Engineer: The surface this binder covers is mostly helical, a nonpolar patch with charged edges, on an anti-anti-sigma factor from Actinokineospora. The binder is a 65-residue minibinder that meets it with two helices.

Target sequence: MKSLLSFARSATAGCSVLGVSGEVDMSSAHLLDSALSAAADEVGAAILILDLGDVRFLSAAGVDVVLNAHCRSDESGPRLIVVAPDGGPVHRTLILAGLDAAIALHPTLASALTAASGA

Starting binder: MSRRERRRERKRELMRKVIEHLEEMQGLDAMAEATGDPGMREQYEKEIEELHEINRELIKEMMAV

In silico complex, binder last:
């Protein structure tokens, strides 16, 4: 029993998608940071979608990683959009942190992709 | 220290406060779940709401830096 966290990447015109599954805690948050950095470096991507739809737990350490990724994108790199299902624990954590004031939150990947194509 | 460096440092400080408040709220959430006392649960939830509003203001300040 090893990795509590796994990643799936895809790309469409101007959009990089990073899908995350498992639990983001203090011991695994650095993996999320590395994956976000790699996805943001994708050539030609104007938007990075972080899909947390299969994440069962997001700690404060994980929120810190997401906030840092947002700050990096604000200076240079793709704009960050986050997917977290309504009523889920990840969505609640992001709301409590106040991230909805800074980062576009969408309940589904489909909703996020629609928003990205209109940007 | 350059203006750019001062902005980055200020953003990091605001972010640290947001994370500290989130950890505090998660602890309060656990206490609200564990208590059998409705009055205590209500008080914990009120404290969470107060910290949440503070965090929203900190995030807005971070975005304006």

Analyst: All the structures and effects on binding discussed here are computed, with none measured. Each step is compared with the best design so far, the parent sequence.

Engineer: What does Ser2Thr do in the binder?

Analyst: Predicted binding is essentially unchanged, so serine stays. Neither side chain makes a lasting target contact from this loop position.

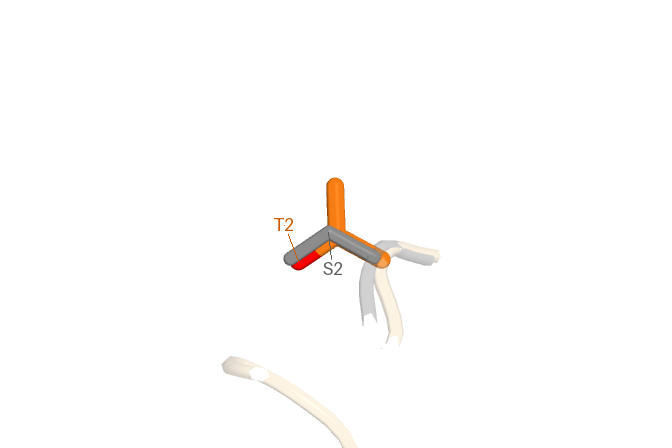
Ser2Thr, with the old side chain gray and the new orange; target residues, blue in close-ups, are too distant to appear here. Here and below, any dashes link polar atoms that lie close in one sampled model; the text follows the consensus of the predictions, so the two can differ.

Engineer: And Asn55Met, in the second helix?

Analyst: A large predicted loss. Methionine still rests against target Ala97, but binder Val18, Leu22 and Ile59 lose contact with target Ala97, Thr93 and Ala101, respectively. The longer side chain may disturb the fit of both helices.

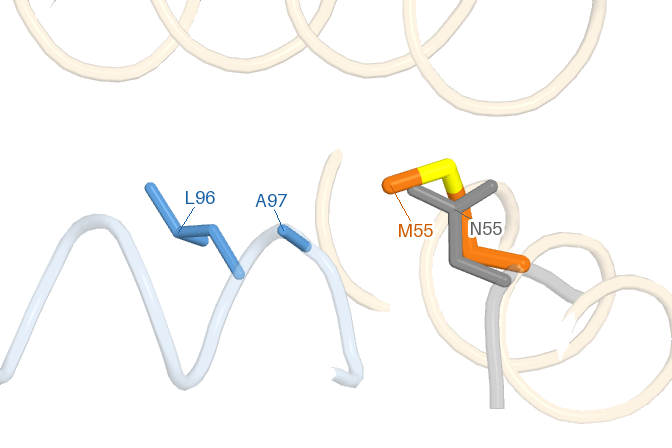
Asn55Met beside target Leu96 and Ala97.

Engineer: What about Leu22Tyr, Arg56Glu and Lys60Phe together?

Analyst: They score far below the parent sequence. Tyr22 keeps leucine's partners and adds a hydrogen bond to target Thr93, while Phe60 makes no stable contact. Glu56 loses the salt bridge to target Asp100 and might repel it, but the blame cannot be assigned to one change.

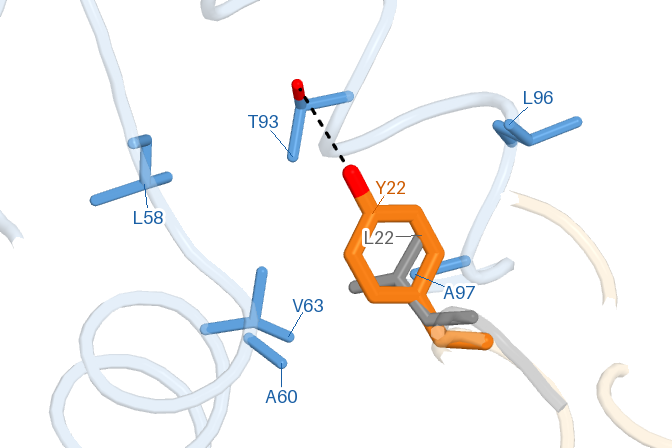
Leu22Tyr among target Ala60, Val63, Thr93, Leu96 and Ala97.

Engineer: How does Met15Ile fare, in the first helix?

Analyst: Predicted binding is improved, and Ile15 enters the parent sequence. Like methionine, it lies against target Leu67 and Asn68, and binder Lys11 now also reaches target Cys71. A branched, less flexible side chain may hold the same surface more steadily.

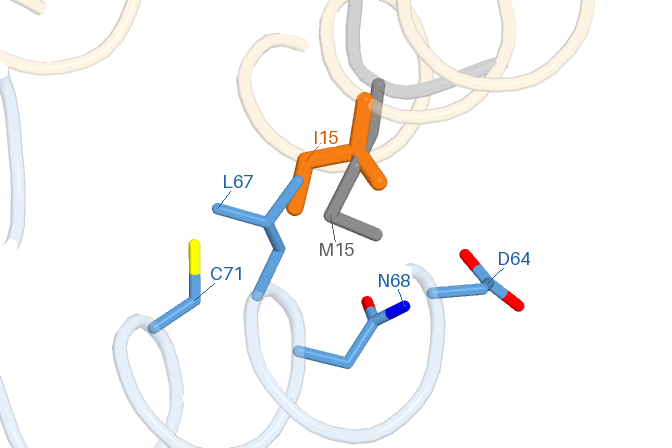
Met15Ile with target Asp64, Leu67, Asn68 and Cys71.

Engineer: What follows from Ile15Val, Leu22Phe and Asp29Ser?

Analyst: A predicted loss. Each of these first-helix positions gives something up: Val15 loses target Asn68, Phe22 loses target Val63, and Ser29 cannot keep the salt bridge to target Arg92. Any of them could contribute.

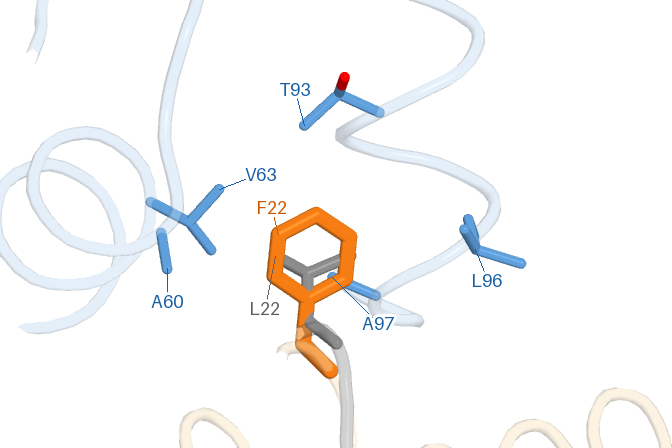
Leu22Phe among target Ala60, Val63, Thr93, Leu96 and Ala97.

Engineer: And Arg4Lys, Ile19Met and Met25Phe, along the same helix?

Analyst: Predicted binding is sharply reduced. Position 4 still only grazes target Glu75, Met19 keeps target Ala60, Val63 and Asp64, and Phe25 adds target Arg92 to its contact with Leu96. Binder Glu23 leaves target Ala60, but the contacts hardly explain so large a drop.

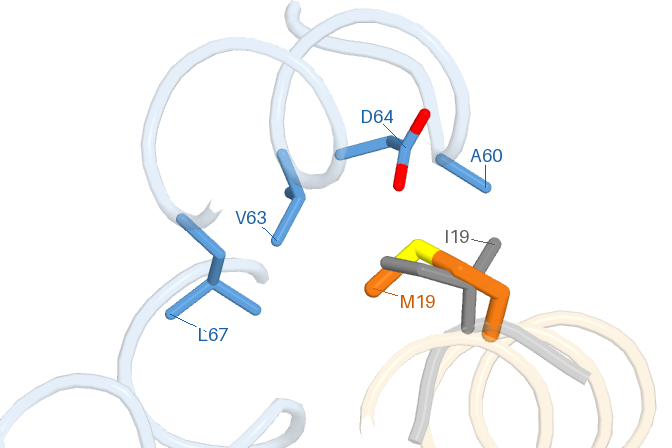
Ile19Met near target Ala60, Val63, Asp64 and Leu67.

Engineer: What happens with Ile48Trp, in the second helix?

Analyst: It scores far below the parent sequence. Either residue only brushes target Leu96. Elsewhere, binder Gln26 gains contacts while binder Lys11, Ile15 and Leu22 each lose one, suggesting that the bulky ring shifts how the binder sits.

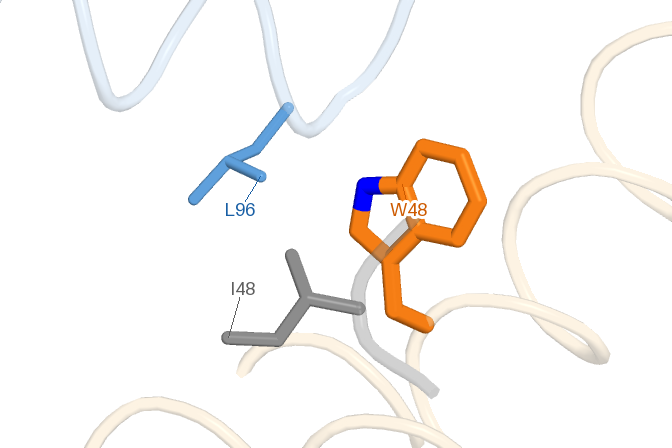
Ile48Trp beside target Leu96.

Engineer: And Ile59Asn, further along that helix?

Analyst: This step brings a large predicted loss. Isoleucine fits against target Leu67, Gly98, Ala101 and Ala102, whereas asparagine scarcely reaches Ala101. The first helix also loses contacts, including its salt bridge to target Arg92. A polar amide probably suits this nonpolar patch poorly.

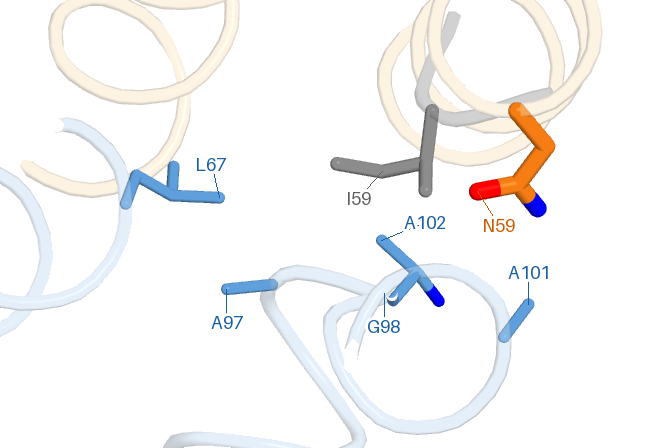
Ile59Asn with target Leu67, Gly98, Ala101 and Ala102.

Engineer: Does Glu23Asp matter?

Analyst: It scores about level and is not kept. The shorter acid retains the charge but draws back from target Ala60, so that first-helix contact seems to count for little.

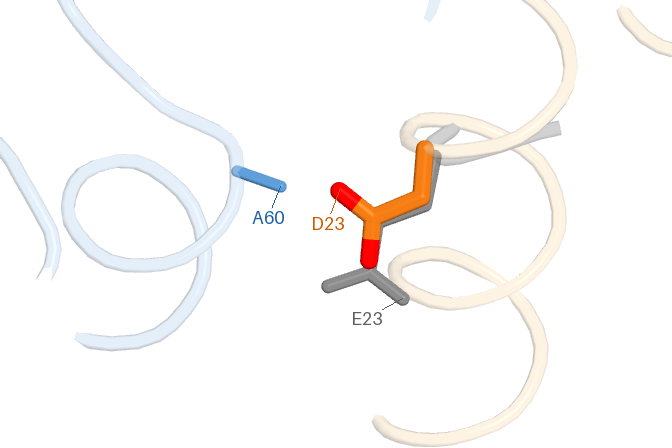
Glu23Asp beside target Ala60.

Engineer: What about Ile15Thr?

Analyst: Predicted binding is reduced. Threonine holds target Leu67 but loses Asn68, as valine does. Both are branched like isoleucine, so branching alone appears insufficient, and nonpolar reach probably matters too.

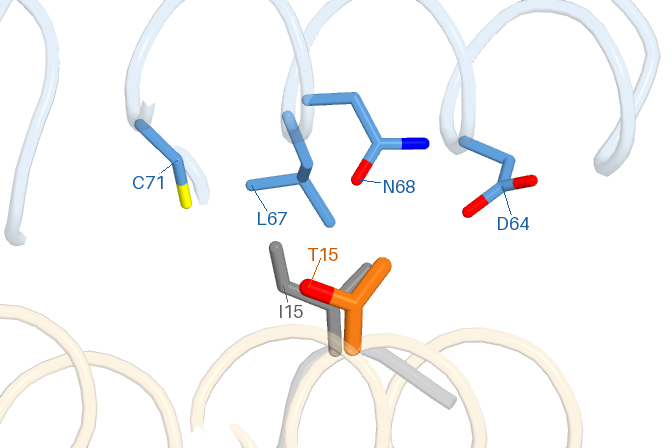
Ile15Thr with target Asp64, Leu67, Asn68 and Cys71.

Engineer: How do Arg8Trp, Ile19Tyr and Arg56Leu do together?

Analyst: Predicted binding is about unchanged, and the parent sequence stands. Trp8 gains target Cys71 and Arg72, while Tyr19 keeps target Ala60 and exchanges Val63 and Asp64 for Ala61. Leu56 trades the salt bridge with target Asp100 for contact with Gly98. Gains and losses may cancel.

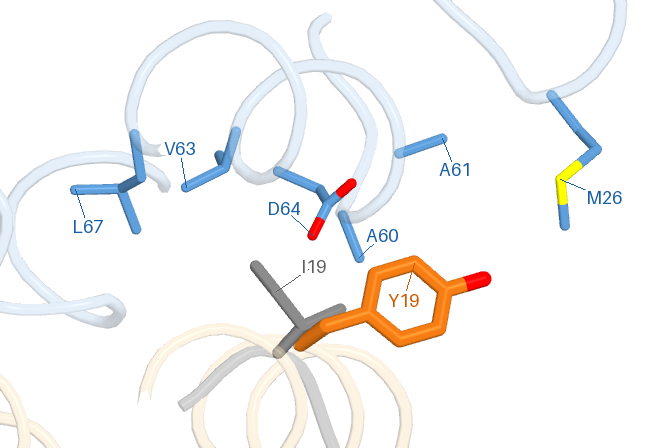
Ile19Tyr near target Ala60, Ala61, Val63 and Asp64.

Engineer: And Asp29Asn, Arg56Tyr and Ile59Met?

Analyst: A predicted gain, and all three join the parent sequence. The salt bridges to target Arg92 and Asp100 disappear, leaving Asn29 without a regular partner. Tyr56 lies on target Ala101, and Met59 keeps target Leu67 and Gly98 while releasing Ala101 and Ala102. Binder His52 adds packing against target Ile95. Nonpolar contact may outweigh the lost charge pairs, though no single change can take the credit.

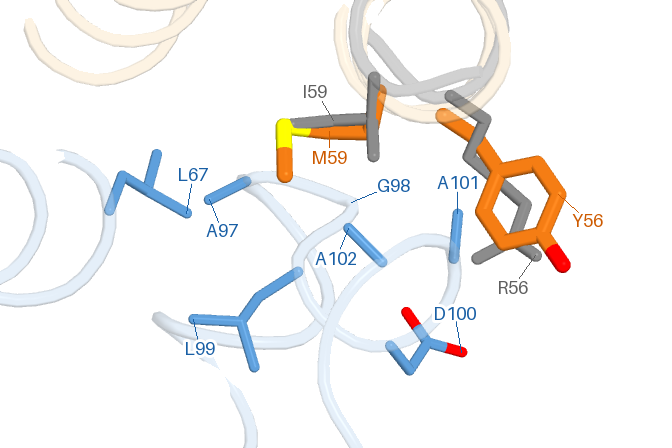
Ile59Met and Arg56Tyr with target Leu67, Gly98, Asp100, Ala101 and Ala102.

Engineer: What comes of Val18Tyr, Gln26Leu and Asn55Gln?

Analyst: Predicted binding is greatly reduced. Tyr18 extends to target Val63 and Leu67 and hydrogen-bonds to the Ala97 backbone, and Leu26 meets target Ala60 and Thr93. However, Gln55 loses asparagine's hydrogen bond to the target Leu96 backbone, and binder Lys11 loses its salt bridge. Two larger residues beside target Ala97 may crowd it.

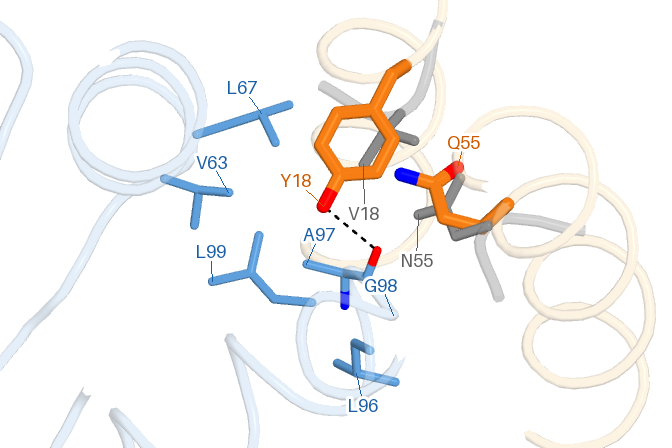
Val18Tyr and Asn55Gln around target Val63, Leu67, Leu96 and Ala97.

Engineer: What does Lys11Gly do?

Analyst: It scores below the parent sequence. Lysine lies along target Cys71 and forms a salt bridge with Asp74, and glycine retains only a faint touch on Cys71. Its flexibility may also loosen the first helix.

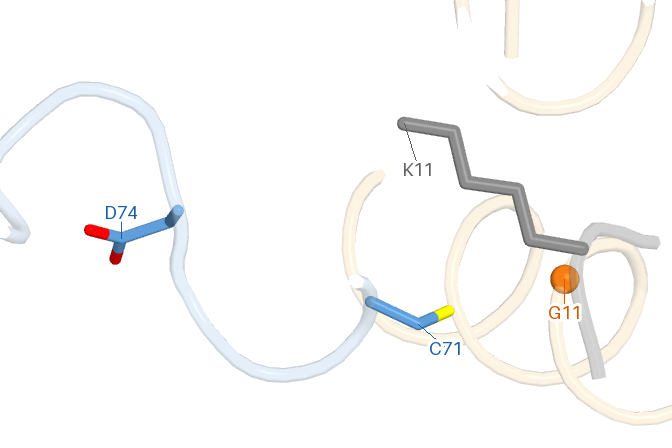
Lys11Gly beside target Cys71 and Asp74.

Engineer: And His52Gly, in the second helix?

Analyst: Predicted binding is roughly unchanged, and histidine stays. Glycine gives up a hydrogen bond to the target Ile95 backbone and close packing with Ile95 and Leu96. New contacts, from binder Ile48 to target Leu96 and binder Tyr56 to target Gly98, may compensate.

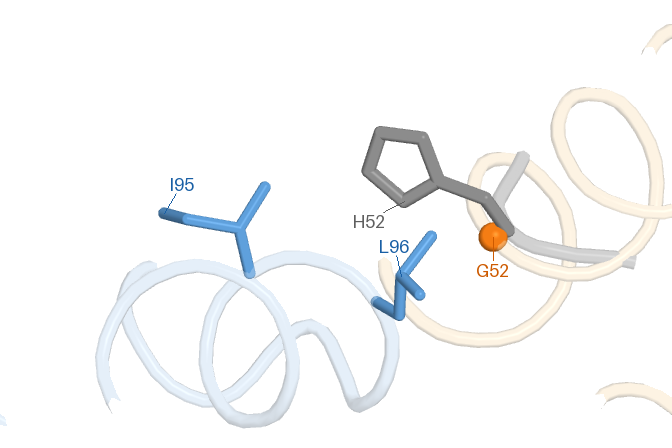
His52Gly beside target Ile95 and Leu96.

Engineer: How about Ile19Val?

Analyst: There is no clear predicted gain or loss, so isoleucine remains. Valine keeps target Asp64 and swaps Val63 for Ala60. This spot appears to tolerate a slightly smaller nonpolar residue.

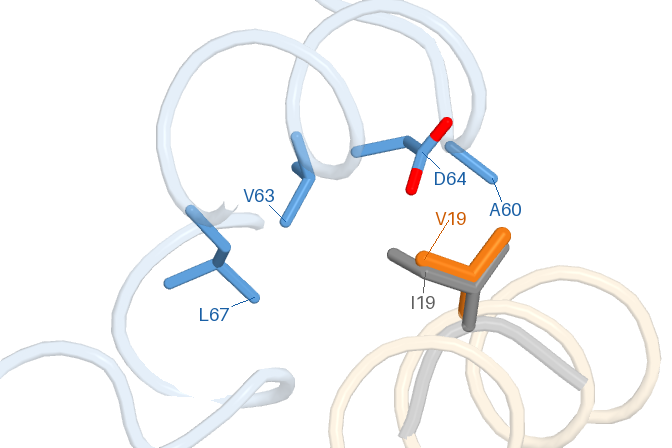
Ile19Val near target Ala60, Val63, Asp64 and Leu67.

Engineer: What of Arg4Glu, Val18Tyr and Tyr56Leu?

Analyst: Together they score far below the parent sequence. Glu4 loses target Glu75, which has the same charge, and Leu56 only skims target Gly98 and Ala101. Tyr18 again bonds to the target Ala97 backbone, while binder Asn55 loses its hold on target Leu96 and Ala97. The ring may displace Asn55, but no step tests it alone.

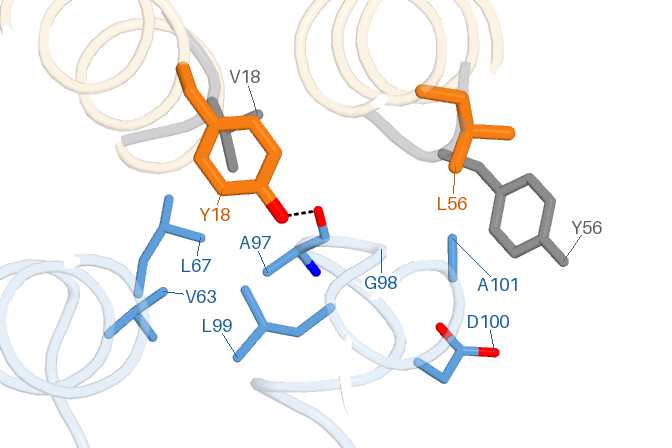
Val18Tyr and Tyr56Leu with target Leu67, Ala97, Gly98, Leu99 and Ala101.

Engineer: And Lys11Thr, Ile19Glu and Tyr56Phe?

Analyst: The predicted loss is large, and the binder sits differently. Thr11 loses target Cys71 and Asp74, Glu19 leaves target Val63 and Asp64, and position 56 moves from target Ala101 to Pro89, Arg92 and Leu96. Placing an acid near target Asp64 while removing a salt bridge could disfavor the earlier arrangement.

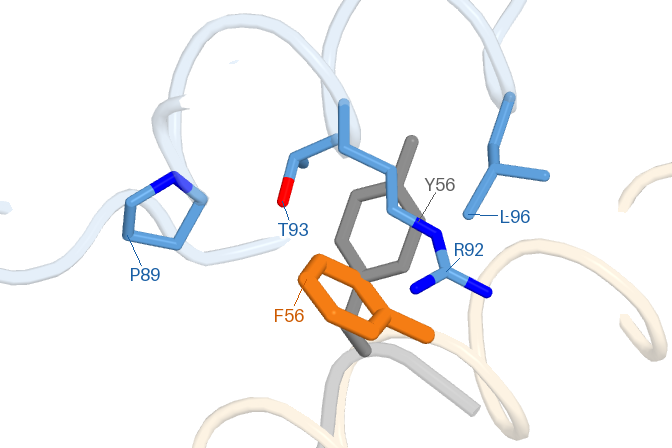
Tyr56Phe, with the old binder laid onto the new pose, near target Pro89, Arg92, Thr93 and Leu96.

Engineer: What do Ile15Tyr, Leu22Phe and Met63His give?

Analyst: Predicted binding is much reduced. Tyr15 bonds to the target Leu67 backbone and trades Asn68 for Cys71. Phe22 again loses target Val63, His63 loses target His70, and binder Asn55 switches its hydrogen bond from target Leu96 to Ala97. Rigid rings may fit less well than the aliphatic chains they replace, though their effects cannot be separated.

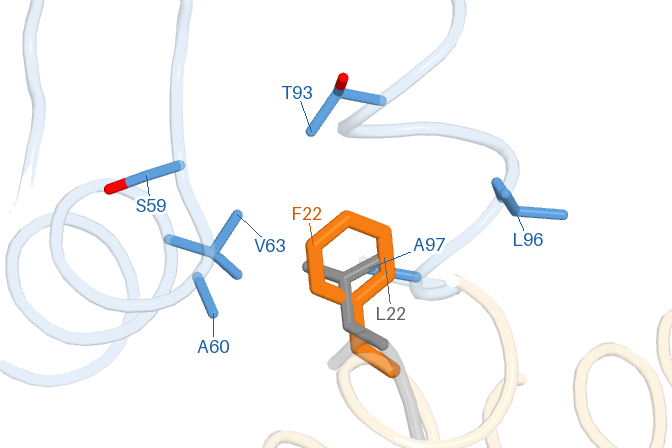
Leu22Phe among target Ala60, Val63, Thr93, Leu96 and Ala97.

Engineer: Which design comes out best overall?

Analyst: The one carrying Met15Ile, Asp29Asn, Arg56Tyr and Ile59Met. It scores far above the start, and its interface is predicted with confidence.

Final binder: MSRRERRRERKRELIRKVIEHLEEMQGLNAMAEATGDPGMREQYEKEIEELHEINYELMKEMMAV

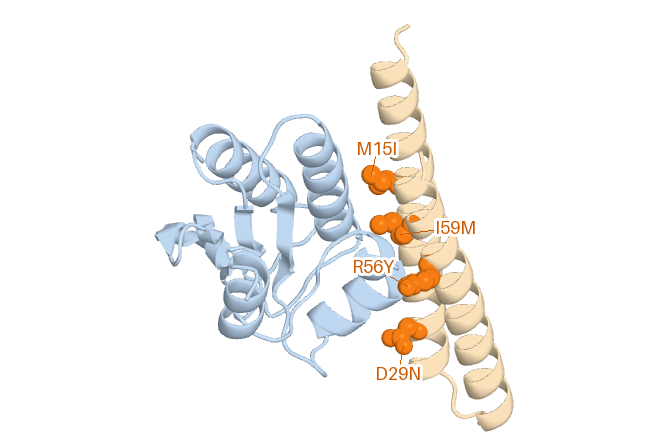
The final complex, with the target pale blue, the binder pale orange and side chains that differ from the start as orange spheres.

Engineer: So what does this target want from a binder?

Analyst: The predictions favor an aliphatic center: binder Ile15 on target Leu67 and Asn68, Val18 on target Ala97, and Leu22 spanning target Ala60, Val63, Thr93, Leu96 and Ala97. Binder position 19 accepts isoleucine or valine, and position 59 suits isoleucine or methionine against target Leu67 and Gly98.

Among polar binder residues, they favor compact Asn55 beside target Leu96 and Ala97, and positive Lys11 facing target Asp74. The binder's His52 side chain looks dispensable, as do the salt bridges from positions 29 and 56 when Tyr56 and Met59 are present.

They disfavor polar replacements at binder positions 15 and 59, a longer chain at 55 and tryptophan at 48. Aromatic rings at 15, 18 and 22 and an acid at 19 also look worth avoiding, though that evidence comes only from combined changes.